The binder covers a largely helical surface of a bacterial small, acid-soluble spore protein of the alpha/beta type. This surface mixes acidic and basic side chains with small hydrophobic patches, and the binder is an antibody Fv.

Target sequence: MIKKEKPEIKTMDDVRLLPREEQTKWEIANELGYFDKIVASGWKSLTSRENGRIGGVLSARAKKKESVNSTKNEPEHGK

Starting design: VH: QVQLQESGAEVMKPGASVKISCKATGYTLTLRYMEWVKQRPGHGLEWIGEILIEIDEVYYNEKFKGKATFTADTSSNTAYMQLSSLTSEDSAVYYCARMYGGLDYWGQGTTLTVSS VL: DIELTQSPATLSVTPGDSVSLSCRASQSVGSALHWYQQKSHESPRLLIKYANTLESGIPSRFSGSGSGTDFTLSINSVETEDFGMYFCQQDFSDPITFGGGTKLEIK

Folding the sequences together gives this model.
């Protein structure tokens, strides 16, 4: 069995070569302004606050995706 | 080109409430953290808290819990901060600022004067 | 809360001088330290992010250094447009805090 080698990430285009879960994390980090820091100094360079922001966005977008799926599958009725 | 436009100066009586607006142009407000900052002469800059509208997440500095309330209107790309139970200690300039690896864009500031 | 102490409080210089402004954190903030300029009657402007990264559009005479607890903003050959207040800010941990500022004024 051949181990998958992780691509070197220098641009957001390179992120497309990663597993989808990793892509989402990189996309959120980029939206928050951490991309260049991560490229230069690695994921370990992020503070607990910066990691918390990424995690918060991940968690909340997952909840929003669940809510949209529920709304799509159910007819609208009182709030 | 990113711009944050705040509402105009306010003169208020003690005990009142005020709502300061921050309209974003040049980017979608829901995709970034919006920070709120208080500036008084002699007290420097104080972080009030932040909001990320897309996911209804708000975080307040403990000093401002119960004082400040963040909301937003995504249809107008505008964030709001309400300050309640005003006292003279609330007299300050209030900024909204975008967090993007730092506070890279700031509103022009809203001056609040609370006097009897 | 992480306290940021800026020194000196006021720095009087002649245009053309090179200067350094100090920011010291009460505990380590890693590289999560940013620098802002605020001119009279204006909002702050981001100069340096993450201790040493120059923000786009900021003149190269500005530079930052340091990590952990001791940080320096340097201005090589001060220009007349550089006079004003300078603040450091950390976002390593809650709450975000700012330094008290250094006023850069004409001698």
């Amino acid at each position: 069995m051949i181990k998958k080698e992780k691509p070197e990430i220098k641009t957001m285009d390179d992120v497309r070569l990663l597993p989808r879960e990793e892509q989402t994390k990189w996309e959120i980090a980029n939206e928050l302004g951490y991309f260049d820091k991560i490229v230069a100094s690695g994921w370990k360079s992020l503070t607990s606050r910066e990691n918390g922001r990424i995690g918060g966005v991940l968690s909340a977008r997952a909840k929003k995706k669940e809510s949209v799926n529920s709304t799509k599958n159910e007819p609208e009725h009182g709030k | 080109q990113v711009q944050l436009q705040e509402s105009g100066a306010e003169v208020m009586k003690p005990g009142a409430s005020v709502k300061i607006s921050c309209k974003a142009t040049g980017y979608t407000l829901t995709l970034r953290y919006m920070e709120w900052v208080k500036q008084r002469p002699g007290h420097g800059l104080e972080w009030i808290g932040e909001i990320l509208i897309e996911i209804d997440e708000v975080y307040y500095n403990e000093k401002f819990k119960g004082k400040a309330t963040f909301t937003a209107d995504t249809s107008s790309n505008t964030a709001y901060m309400q300050l309640s139970s005003l006292t003279s200690e609330d007299s300050a300039v209030y900024y909204c600022a975008r967090m993007y690896g730092g506070l890279d864009y700031w509103g022009q500031g809203t001056t609040l004067t609370v006097s009897s | 809360d992480i306290e940021l102490t800026q020194s000196p409080a006021t720095l009087s210089v002649t245009p053309g001088d090179s200067v350094s402004l100090s920011c010291r954190a009460s505990q380590s903030v890693g590289s999560a330290l940013h620098w802002y300029q605020q001119k009279s009657h204006e909002s702050p402007r981001l100069l340096i992010k993450y201790a040493n990264t120059l923000e786009s559009g900021i003149p190269s005479r500005f530079s930052g250094s340091g990590s952990g607890t001791d940080f320096t903003l340097s201005i090589n050959s001060v220009e007349t447009e550089d006079f004003g207040m300078y603040f450091c800010q950390q976002d390593f941990s809650d709450p975000i805090t700012f330094g008290g500022g250094t006023k850069l004024e004409i001698k």

All structures and outcomes here are computational predictions of the interface, not measurements. Numbering is sequential along each chain; binder residues carry VH or VL, and unprefixed residues belong to the target. Each mutant is built on the incumbent, the best design so far, and compared with it.

With VH L52M, VL A32L and VL Y50Q in place, the target is predicted to be engaged worse than by the starting design. Originally, VL Y50 lies against K37 and hydrogen-bonds to E50, while VH L52 and VL A32 only graze V57 and T47. Losing the tyrosine ring may matter, but the mutant has no reliable pose to inspect.

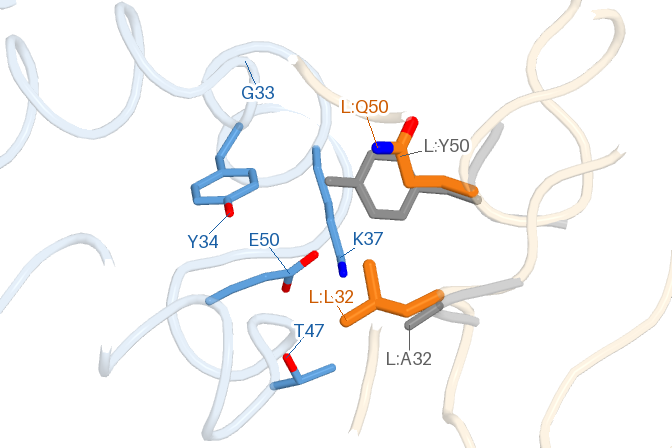
VL Y50Q and VL A32L overlaid on the earlier pose near K37, T47 and E50, with old side chains gray, new ones orange and target residues blue. Only one of the repeated predictions is pictured each time, with dashes for its possible hydrogen bonds; the discussion ignores those that don't recur across predictions.

For VH R32Y, VH Y100S and VL D94E, the computed verdict is strongly detrimental. In the incumbent, VH R32 and VH Y100 hydrogen-bond to the backbone of E31 and N30, respectively, and VL D94 pairs with R49. Serine cannot cover E31 to G33 as the tyrosine does, a possible cause, though the mutant's placement is uncertain.

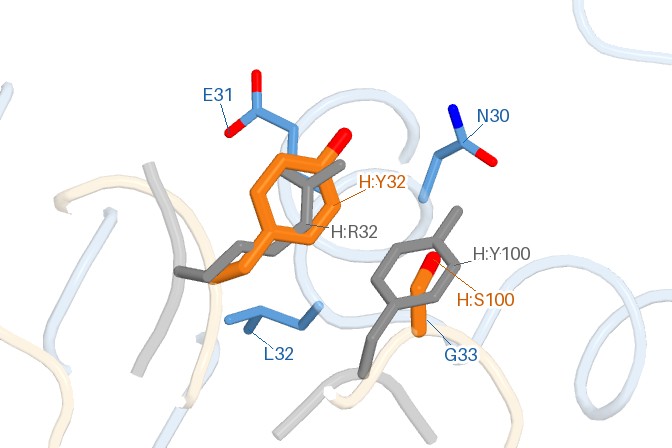
VH Y100S and VH R32Y beside N30, E31, L32 and G33.

Predicted binding after VH E35S, VH G101A and VL D94L is worse than the incumbent's. The swaps remove the acids paired with R53 and R49 and add a methyl group where the VH backbone bonds to L32. Lost charge pairing is a plausible explanation, but no dependable pose emerges.

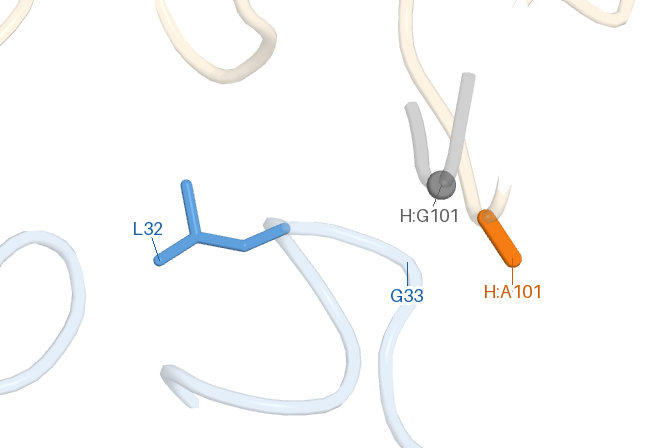
VH G101A near L32 and G33.

Together, VH Y33P, VH E57D and VH G101S are a predicted gain for binding, and all are carried forward. The pose shifts. VH P33 keeps the tyrosine's contact with L32 but leaves R53, and VH L52 now rests on both. Where VH E57 only brushed G56, the shorter aspartate makes a salt bridge and a backbone hydrogen bond with R53, which loses VH E35 as a partner. VH S101 moves the backbone bond from L32 to G33 and adds a hydrogen bond to D36. These polar links probably outweigh the losses, although no single swap can be credited.

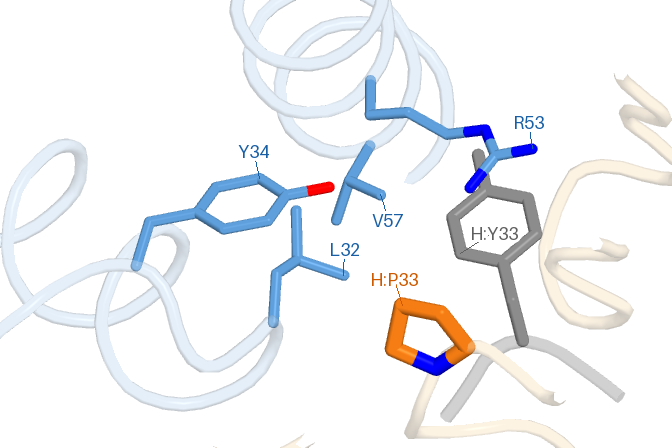
VH Y33P with L32, Y34, R53 and V57.

The reading on VH Y100G, VH S101M and VL Y50L is a probable loss in predicted affinity. Glycine gives up the tyrosine's hydrogen bond to N30 and most of its contact with G33. Methionine still touches D36 but loses both of the serine's hydrogen bonds. VL L50 meets D36 and K37 as before, so the cost seems to lie in VH.

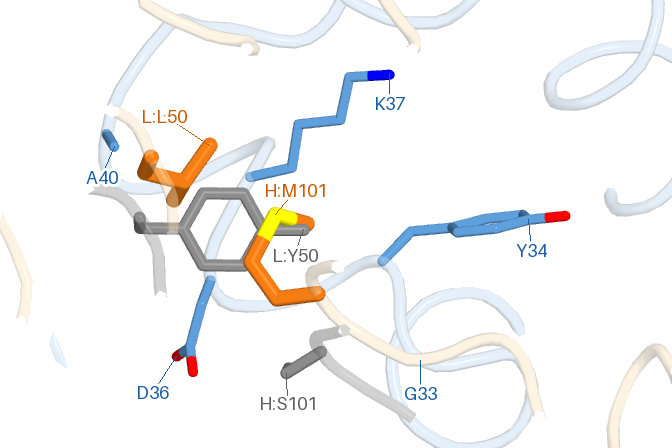
VL Y50L and VH S101M near G33, D36 and K37.

With VH L52T and VH Y100W, modelled engagement falls far below the incumbent's. Threonine gains a hydrogen bond to R53 but abandons L32, and VH D57 loses its backbone bond with R53. Tryptophan spreads over N30, E31 and G33 without the tyrosine's hydrogen bond. Broader coverage apparently does not repay these losses.

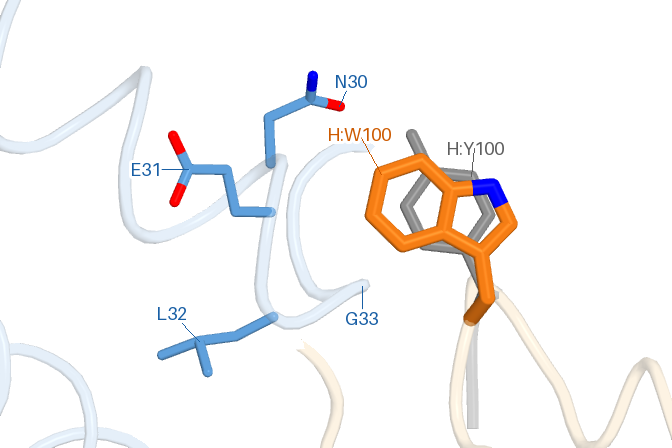
VH Y100W against N30, E31, L32 and G33.

The computed verdict on VH E50Q, VH I55Y and VH Y100Q is severely detrimental. The incumbent's VH E50 bridges R49 and R53, which a neutral amide cannot do electrostatically. The other swaps put a bulky ring where isoleucine meets G56 and V57, and remove the ring over G33. Without a trustworthy pose, any of them could be responsible.

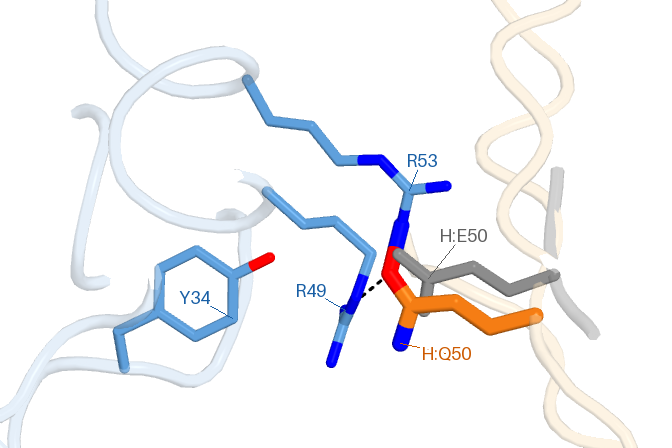
VH E50Q near Y34, R49 and R53.

After VH V58D, VH S101K and VL D94Y, expected binding is much worse than the incumbent's. VH V58 scarcely reaches R53, but the other swaps remove the serine bonded to D36 and an acid paired with R49. Lysine might seem a natural partner for D36, yet it may be too long here; the model settles on no clear pose.

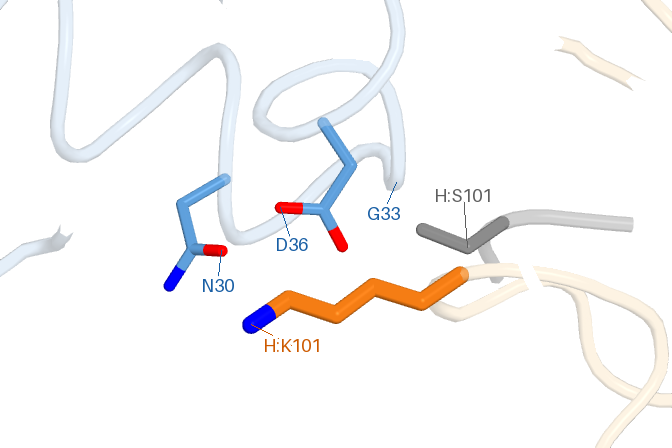
VH S101K near N30, G33 and D36.

VH I55P, VH Y59F and VL F92I are predicted to be binding-neutral, so the incumbent stays. Proline retains contact with G56 and V57, and phenylalanine with R49, suggesting that the VH Y59 hydroxyl is dispensable. VL I92 rests on S45, which the old ring only skimmed. New salt bridges from VL K49 to D36 and VL D91 to K37 may offset the loss of the one from VH E54 to R61.

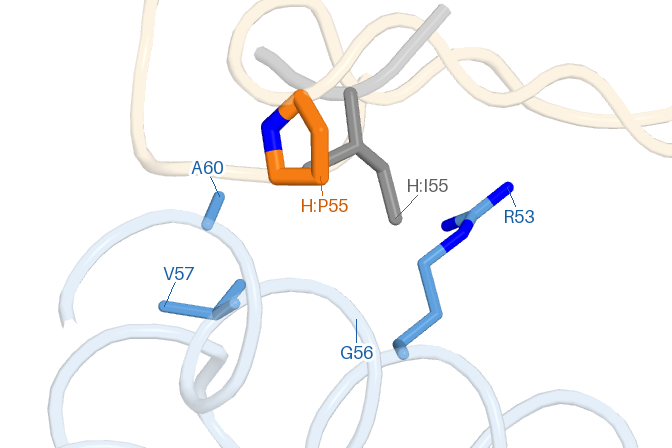
VH I55P beside R53, G56, V57 and A60.

VH L31S, VL S93R and VL D94G probably mean a loss in modelled affinity. The first two positions remain marginal, near E31 and T47, respectively. Glycine removes the VL salt bridge to R49, and VH E50 also loses its bridge to that arginine. VH D57 picks up R49, but apparently cannot compensate.

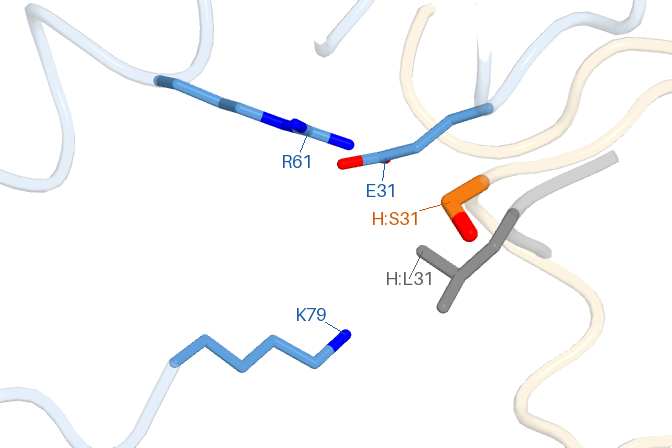
VH L31S near E31, R61 and K79.

With VH E50D, VH E54R and VH I55V, the target is engaged far worse in the prediction. The pose changes, although VH D50 still bridges R49 and R53. VH R54 loses the salt bridge to R61 and lies against E31, while VH V55 leaves G56 and V57 for E31 and L32. Charge reversal opposite R61 plausibly drives this rearrangement.

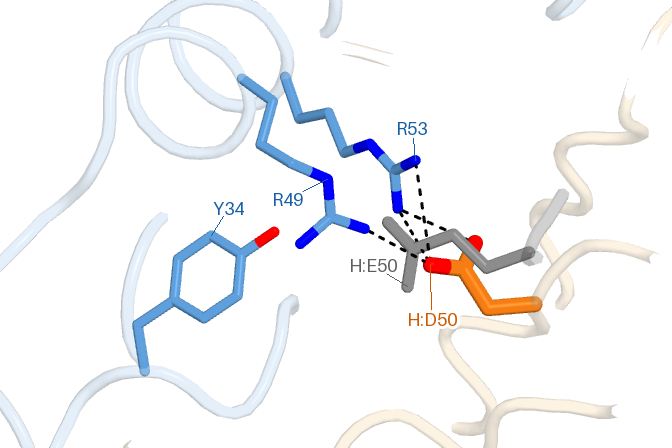
VH E50D with Y34, R49 and R53.

For VH L31F, VL K49Y and VL E55Q, the computed verdict is beneficial, and this mutant becomes the incumbent. The framework tyrosine lies against D36, which the lysine hardly reached, and VH Y100 gains packing against N30. VH F31 remains peripheral, and VL position 55 makes no lasting contact either way. Closer packing may explain the gain, but the swaps are not tested separately.

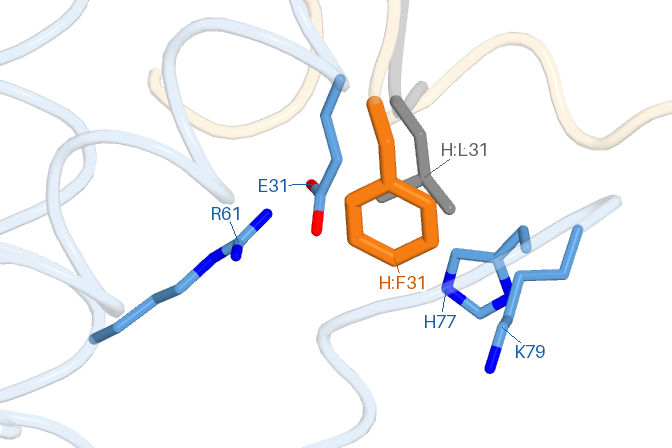
VH L31F near E31, R61, H77 and K79.

Predicted binding after VH T28D, VL G30D and VL A32L is better than the incumbent's, and all three are kept. None of the old residues holds a steady contact. Now VL L32 reaches K37 and S41, VL D30 grazes S41, and VH D28 stays clear. Leucine suits the hydrocarbon stem of a lysine, making it the likeliest contributor. It also appeared in the first mutant, so a losing combination need not condemn each member.

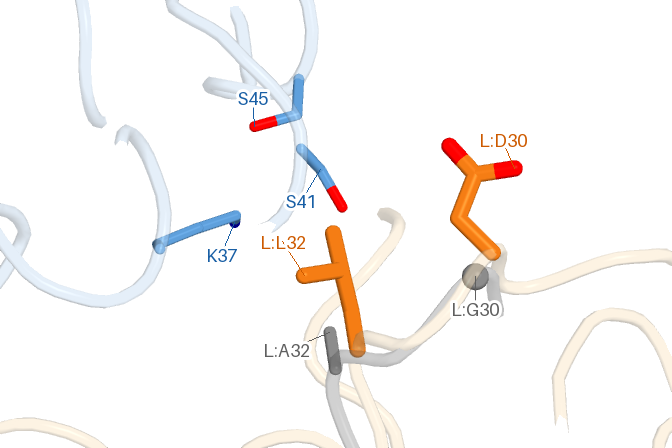
VL A32L and VL G30D beside K37, S41 and S45.

VH R32I, VH P33V and VH S101L are a large predicted loss for binding. VH R32 is by now only lightly in touch with N30 and E31, whereas VH P33 sits on L32 and VH S101 bonds to G33 and D36. Leucine has no hydroxyl to offer D36, which may contribute, but the pose is too uncertain to tell.

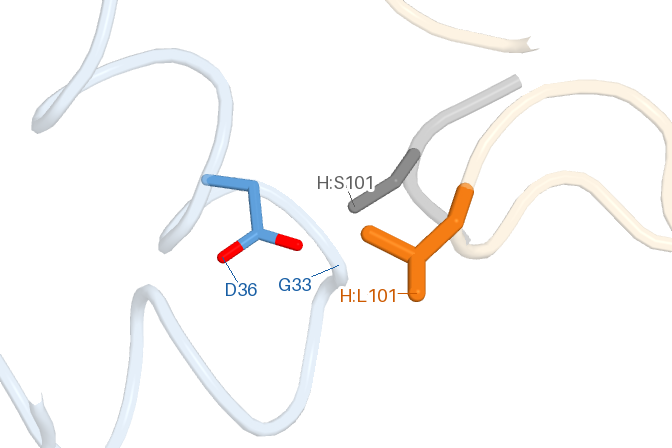
VH S101L near G33 and D36.

The reading on VH E50D with VL Y50V is a probable gain in predicted affinity, and both are retained. Aspartate keeps the salt bridges to R49 and R53 while giving up packing on R53. Valine only skims D36 and A40, where tyrosine lay against D36 and K37, and VL D94 gains a hydrogen bond to T47. The contacts do not fully explain the improvement, but they suggest that the earlier loss involving VH E50D came from its companions.

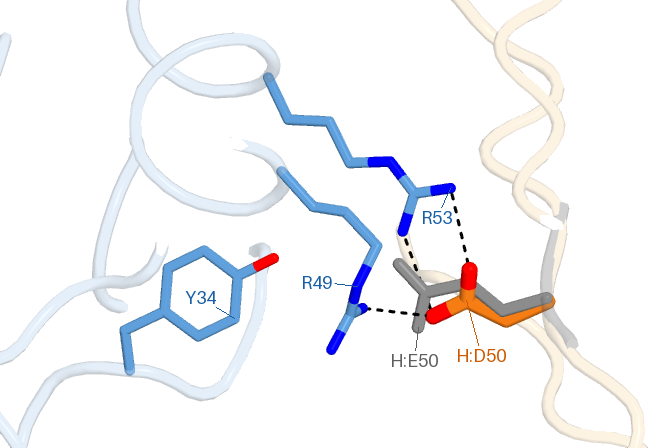
VH E50D facing Y34, R49 and R53.

With VH D50K, VH L52Y and VL S93T, predicted engagement is far worse than the incumbent's. Lysine loses both arginine salt bridges, probably through charge repulsion, and threonine loses a faint contact with T47. Tyrosine still meets L32 and R53 and adds a hydrogen bond to Y34. However, the pose shifts, separating VH W47 from R49 and VH E54 from V57, and breaking the backbone bond between VH D57 and R53.

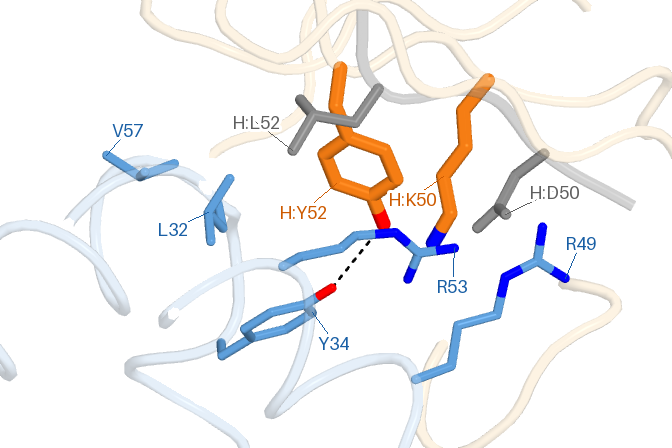
VH L52Y and VH D50K near L32, Y34, R49 and R53.

The best design is therefore the incumbent completed by VH E50D and VL Y50V. It has a confidently modelled interface and is predicted to bind far better than the starting design.

Final design: VH: QVQLQESGAEVMKPGASVKISCKATGYDLTFRPMEWVKQRPGHGLEWIGDILIEIDDVYYNEKFKGKATFTADTSSNTAYMQLSSLTSEDSAVYYCARMYSGLDYWGQGTTLTVSS VL: DIELTQSPATLSVTPGDSVSLSCRASQSVDSLLHWYQQKSHESPRLLIYVANTLQSGIPSRFSGSGSGTDFTLSINSVETEDFGMYFCQQDFSDPITFGGGTKLEIK

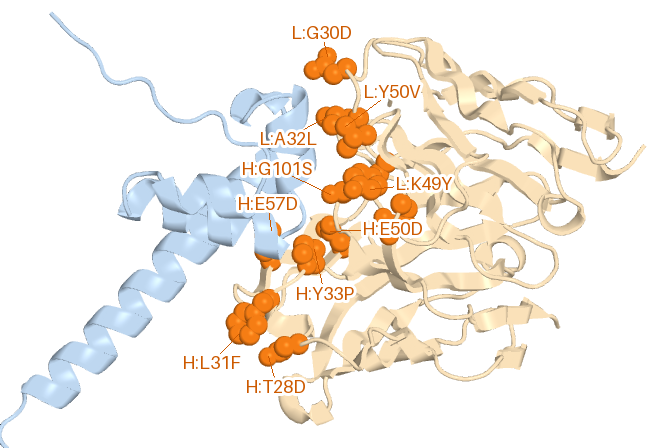
The final complex, with the target pale blue, the binder pale orange and side chains that differ from the start as orange spheres.

For this target, the predictions favor acids around its arginines: aspartates at VH 50 for R49 and R53, VH 57 for R53 and VL 94 for R49, with glutamate at VH 54 facing R61. They favor serine at VH 101 and tyrosine at VH 100 to hydrogen-bond along N30, G33 and D36. Packing comes from VH P33 and VH L52 on L32, VH I55 on G56 and V57, VH W47 and VH Y59 on R49, VL Y49 on D36, and VL L32 on K37 and S41.

Bearing in mind that the swaps were tested in groups, the predictions argue against positive charge at VH 50 or VH 54, a neutral residue at VH 50 or VL 94, bulky side chains at VH 101, and replacing VH L52 or VH Y100.